The target is an ECF-subfamily RNA polymerase sigma-70 factor from Longibaculum muris.

Target sequence: MKKDEIDLLYQKYYYSLFLFAFSLTHQKADAEDLVMNTFVKALLSFEDGNLKAWLYTVLKNEFYNMTKKKKYVYTQTEIHFDCFQSSDDVLKECIHEEHKRWLYKNIYQLPKIEREVILLSVQDDLSDVEISQILNISVNYMRVIRYRVKEKLRKLSIEEDYL

Starting nanobody, numbered sequentially along the chain: QVQLQESGGGLVQAGGSLRLSCAASGRTDGIKYMGWFRQAPGKEREFVAAVDEDGYYLYYADSVKGRFTISRDNAKNTVFLQMNSLKPEDTAVYYCAGKLIIGVVFSPGNYDYWGKGTQVTVSS

Predicted complex (target, then binder):
Amino acid sequence: MKKDEIDLLYQKYYYSLFLFAFSLTHQKADAEDLVMNTFVKALLSFEDGNLKAWLYTVLKNEFYNMTKKKKYVYTQTEIHFDCFQSSDDVLKECIHEEHKRWLYKNIYQLPKIEREVILLSVQDDLSDVEISQILNISVNYMRVIRYRVKEKLRKLSIEEDYL
Amino acid sequence: QVQLQESGGGLVQAGGSLRLSCAASGRTDGIKYMGWFRQAPGKEREFVAAVDEDGYYLYYADSVKGRFTISRDNAKNTVFLQMNSLKPEDTAVYYCAGKLIIGVVFSPGNYDYWGKGTQVTVSS
């Protein structure tokens, strides 16, 4: 992939990838690193197909490879507040609109599989098959989860314009 | 809707070891962190250790790092605190806690579910 092309795609996809990465790492700095590493791999390795699906697949695979190699240990003295921002603080940085921040706050409180399914489902160019492949689950299971999550969010009086 | 049940407390001599367990039941799949706090008589409840939902991120109070190890068994919704090289100042009621929101793990005010506690007493 050419350098000029990656810069435009970075501007287009950065925040959606970051919000997904943060749901995995629970750590802002680690999520930023995952997203950056994913774009570096796209520059070096992406050839054709659905770029968005490719980016999410690579990001999730990179996360699992990272965490299988070692555990991350912190103490109170070693931690700076900037490294341990709450999800509310992170959402304020990434999302300006209050209603959308409220939606993502509720998404982050979901069980892991539910929040992963819904974070991918809001993407306008990911098919059910692609979401299911990214998450390594069946299409039928993904659809059941998506339905359950949408019902939970609807009961919280959320406008579903982007779900 | 979440119930936390601690076990494994007791009396031990200084230098000894104990292993605390916390079994979670109910709607546990939304819990982002499980942790341990302790409270000695006349003191505020203080952070001991925490672990994230996947077991990848481990957090310790400075006073217990190197002596205590937190771990979890996701299949059984159980969190463990292995306490080695125990000191009389580790004497306290130990509480298991569950946190629903991603963020700061060191403050008891940020935790949503609490166990009833288990007594750990370390004699000289």

All structures and outcomes here are computed, not measured, with effects on binding judged from how the interfaces of predicted complexes score.

What happens when the binder takes the change F106S in CDR3? The mutant scores level with the parent sequence, which is retained. The phenylalanine rests against target Q76 and I79, whereas serine only grazes I79, so this packing appears dispensable.

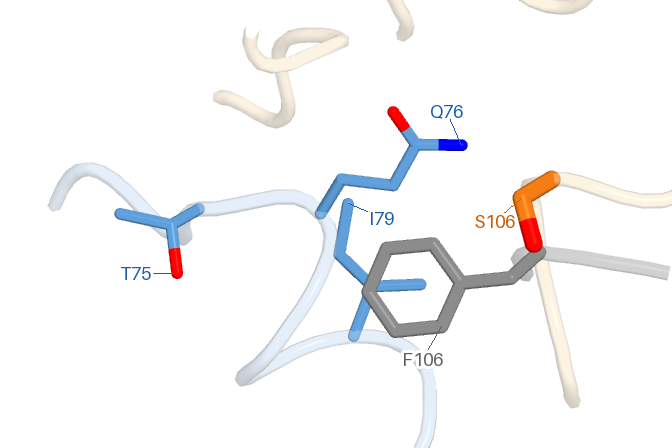
F106S near target T75, Q76 and I79, with the old side chain gray, the new one orange and target residues blue. In every panel, a dashed line is a polar contact in that particular model; the description keeps to bonds found in a majority of the models.

How does I102W, also in CDR3, compare? It scores above the parent sequence and replaces it. Isoleucine packs against target F22 and H26 and pairs its backbone with S87. Tryptophan keeps H26, reaches R115 and hydrogen-bonds to the backbone of Y108. A broad ring that can also donate a hydrogen bond may suit this partly polar surface.

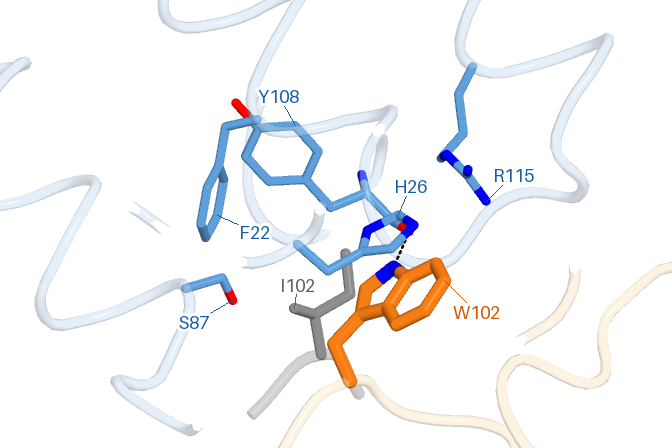
I102W with target F22, H26, S87, Y108 and R115.

What does K32N do in CDR1? This mutant scores far below the parent sequence. Lysine lies against target Q109 and hydrogen-bonds to its backbone, despite the nearby positive charge of R115. Asparagine bonds to R115 instead. In this setting, losing the hold on Q109 seems to outweigh relief from charge repulsion.

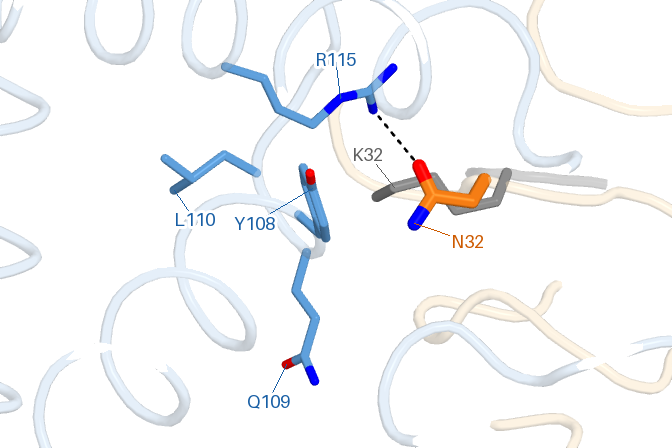
K32N with target Y108, Q109, L110 and R115.

What follows from Y56N in CDR2? The score is about the same, and the parent sequence stays. Tyrosine spreads over target F63, M66, T67 and K70 through Y72. Asparagine keeps only the packing on T67 and the backbone pairing with Y72, which suggests that the main chain matters more here than the ring.

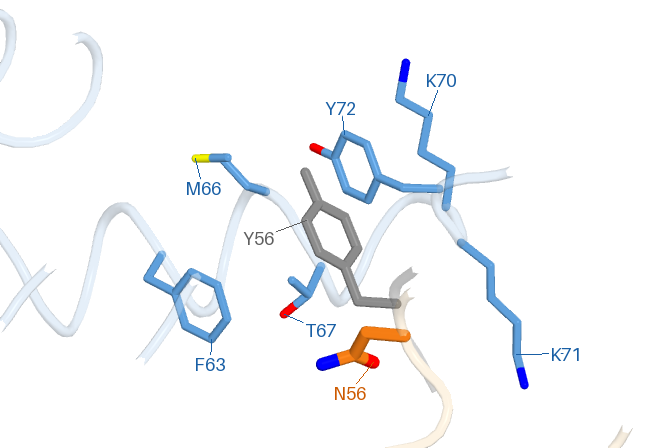
Y56N with target F63, M66, T67, K70, K71 and Y72.

And L58T, further along CDR2? It scores on a par with the parent sequence and is not adopted. Leucine packs against target K71 and V73 while its backbone pairs with Y72 and Y74. Threonine retains just the Y74 pairing, apparently enough alongside the neighboring contacts.

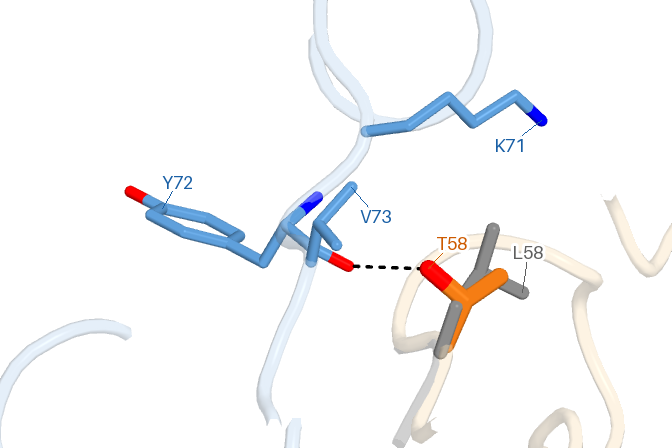
L58T with target K71, Y72 and V73.

How does a mutant combining E53S and Y57M in CDR2 with V104P in CDR3 fare? It scores far below the parent sequence, and no reliable binding pose emerges. In the parent, E53 forms a salt bridge with target R115, Y57 hydrogen-bonds to target D30, and V104 touches target F84. The changes remove a charge and a hydroxyl and constrain a loop, but their effects cannot be separated.

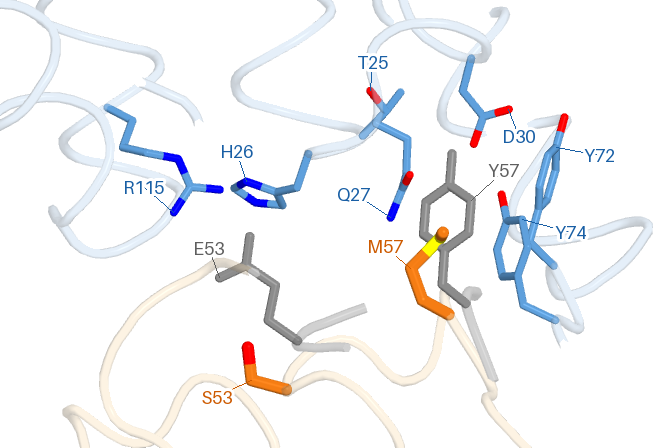
Y57M and E53S with target T25, H26, Q27, D30, Y72, Y74 and R115.

Where does L58F in CDR2 land? Its score falls below the parent sequence's. Phenylalanine makes the same target contacts as leucine, but binder Y56 loses target K71 and binder E53 loses target K112. Since the smaller threonine is tolerated, the ring's bulk may be unsettling nearby residues.

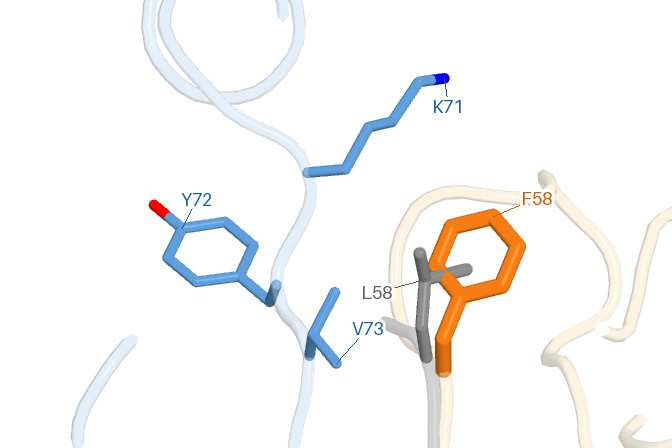
L58F with target K71, Y72 and V73.

What about Y57W next door? This mutant scores below the parent sequence. Tryptophan keeps tyrosine's packing on target T25, Y72 and Y74 and adds F63, M66 and T67, but gives up Q27 and the hydrogen bond to D30. The added surface probably fails to compensate for those polar contacts.

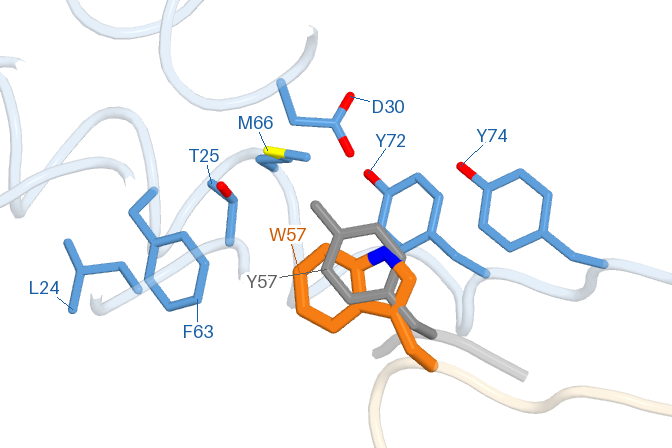
Y57W with target L24, T25, D30, F63, M66, Y72 and Y74.

What comes of D29E and G30S in CDR1 together with L58I in CDR2? The mutant scores much like the parent sequence, which stands. Binder position 29 still leans on target P111, position 30 still only brushes it, and isoleucine reproduces leucine's contacts. These modest changes seem to leave the interface largely intact.

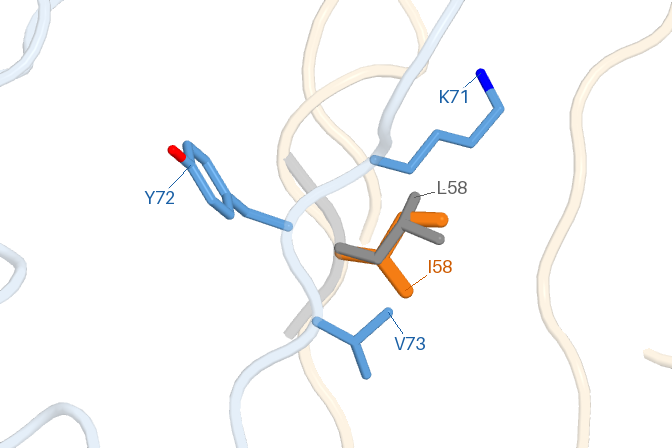
L58I with target K71, Y72 and V73.

How does E53Y in CDR2 perform? It scores far below the parent sequence and yields no trustworthy pose. Glutamate sits against target K112 and pairs with R115. A bulky, neutral ring plausibly suits this positive patch poorly, though lost charge and crowding cannot be told apart.

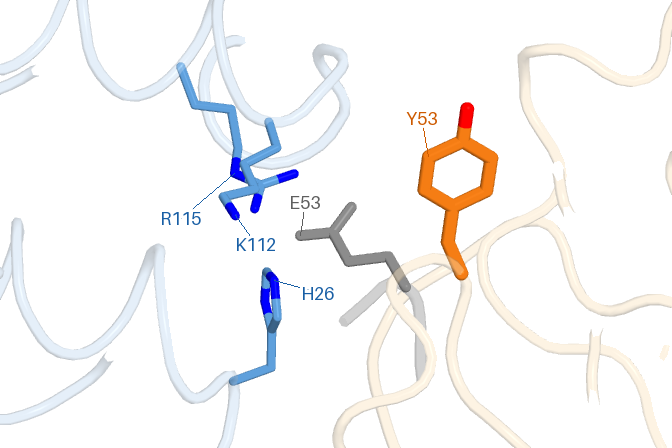
E53Y with target H26, K112 and R115.

What if E53D in CDR2 accompanies W102P and V105I in CDR3? The score drops far below the parent sequence's, with no dependable pose. Aspartate keeps the charge facing target R115 but has less reach, proline cannot donate tryptophan's hydrogen bond to target Y108, and isoleucine enlarges a side chain touching target F84. Any of these could contribute.

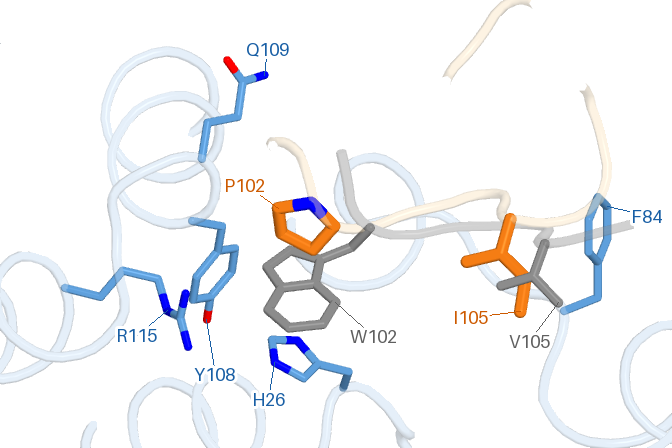
W102P and V105I with target H26, F84, Y108, Q109 and R115.

What is the effect of K32S in CDR1? The mutant scores far below the parent sequence. Serine loses lysine's contacts with target Q109 and only skims H26, while binder W102 loses its bond to target Y108. As with K32N, releasing this stretch of target backbone is a likely cost.

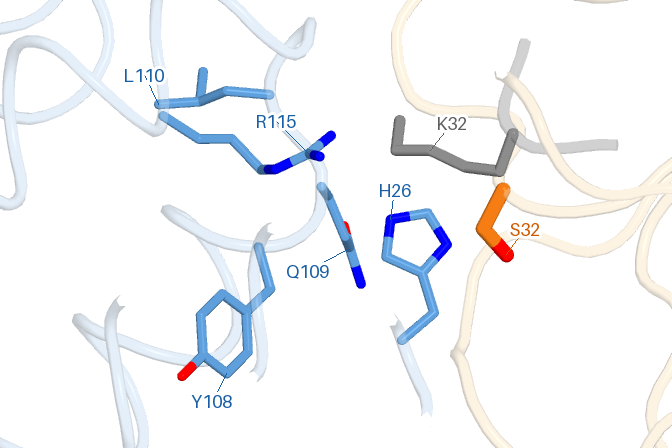
K32S with target H26, Y108, Q109, L110 and R115.

How does G30D in CDR1 turn out? It scores above the parent sequence and is carried forward. Glycine and aspartate both make only glancing contact with target P111, and elsewhere binder D62 and K65 lose polar bonds to target T77 and E78. The contacts do not explain the gain.

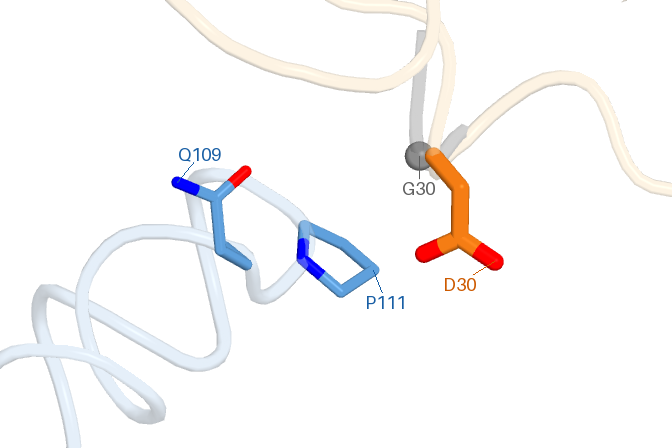
G30D with target Q109 and P111.

What happens with K32N and Y33F in CDR1 plus I101L in CDR3? This mutant scores above the parent sequence and takes its place. The pose shifts, and N32 hydrogen-bonds to the backbone of target Q109 and L110 as well as to R115, keeping the hold that K32N alone lost. Binder D29 gains a bond to target Y141, while binder E53 loses its salt bridge to R115. As before, binder position 33 has no stable contact and position 101 only grazes Q109. No single change can be credited, but asparagine's value appears to depend on its surroundings, which now include G30D.

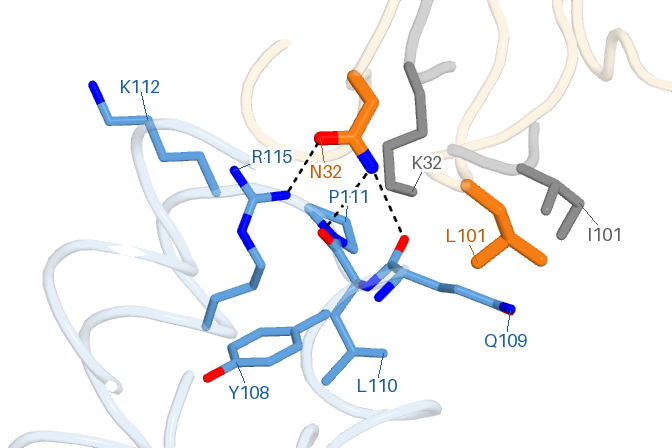
K32N and I101L with target Y108, Q109, L110, P111, K112 and R115.

How do R27F and D30Q in CDR1 fare alongside W102N in CDR3? The mutant scores below the parent sequence. The first two changes remove like-charge pairings, binder R27 with target R148 and binder D30 with target E114, but add no firm contact. N102 keeps tryptophan's backbone pairing with target Q109 and gains F84 and Y108, yet loses H26. That loss may matter, although the changes are not isolated.

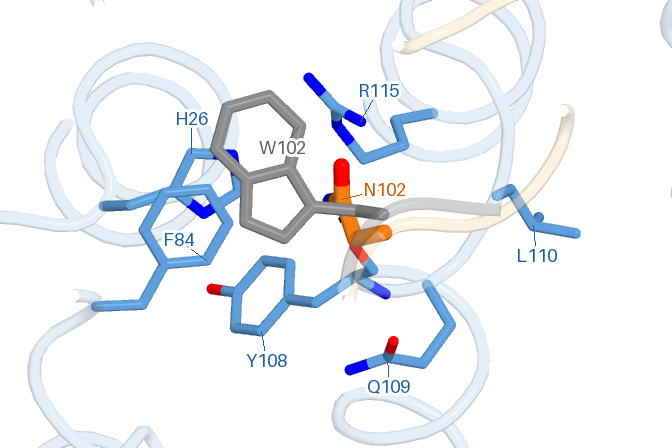
W102N with target H26, F84, Y108, Q109, L110 and R115.

What does R27L in CDR1 do? It scores about even with the parent sequence, which is kept. Leucine removes the positive charge near target R148 and makes no lasting contact, suggesting that the repulsion costs little.

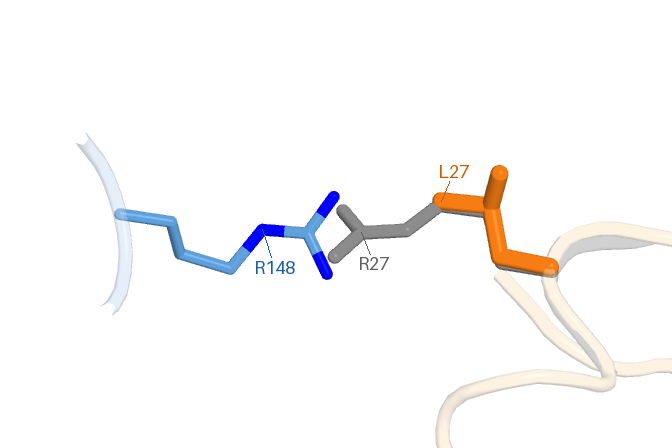
R27L with target R148.

The best design carries G30D, K32N, Y33F, I101L and I102W, scores far above the start, and has a confidently predicted interface.

Final sequence: QVQLQESGGGLVQAGGSLRLSCAASGRTDDINFMGWFRQAPGKEREFVAAVDEDGYYLYYADSVKGRFTISRDNAKNTVFLQMNSLKPEDTAVYYCAGKLLWGVVFSPGNYDYWGKGTQVTVSS

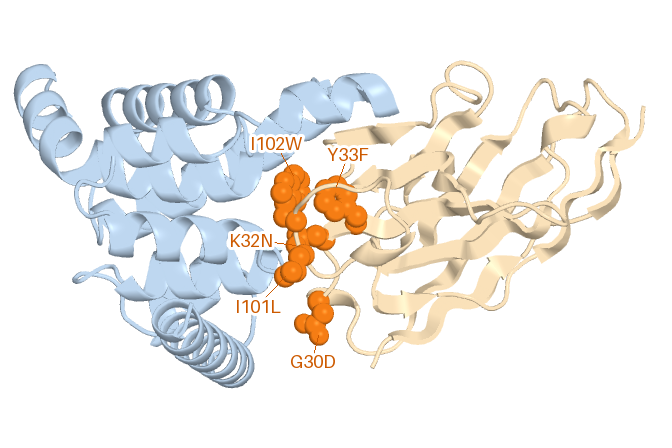
The whole final complex, with the target pale blue, the binder pale orange and side chains that differ from the start as orange spheres.

The predictions favor a binder whose positions 56, 58 and 60 pair backbones with target Y72, Y74 and Q76. Position 56 tolerates losing its ring, position 58 does best with a small or medium side chain, and position 57 prefers tyrosine, which can both pack and hydrogen-bond around target T25 to Q27. Facing basic target K112, the favored designs keep binder E53 and D54 acidic, though the latter is never varied.

Along target Q109 to R115, the predictions favor tryptophan at binder position 102, bridging to target H26, and a side chain at 32 that bonds to the Q109 backbone: lysine, or asparagine in the final combination. Aspartate at binder position 30 is favored for unclear reasons, while 27 and 106 appear forgiving. The changes to avoid are larger rings at binder positions 57 and 58, tyrosine at 53, and any shortening at 32 that lets go of the target backbone.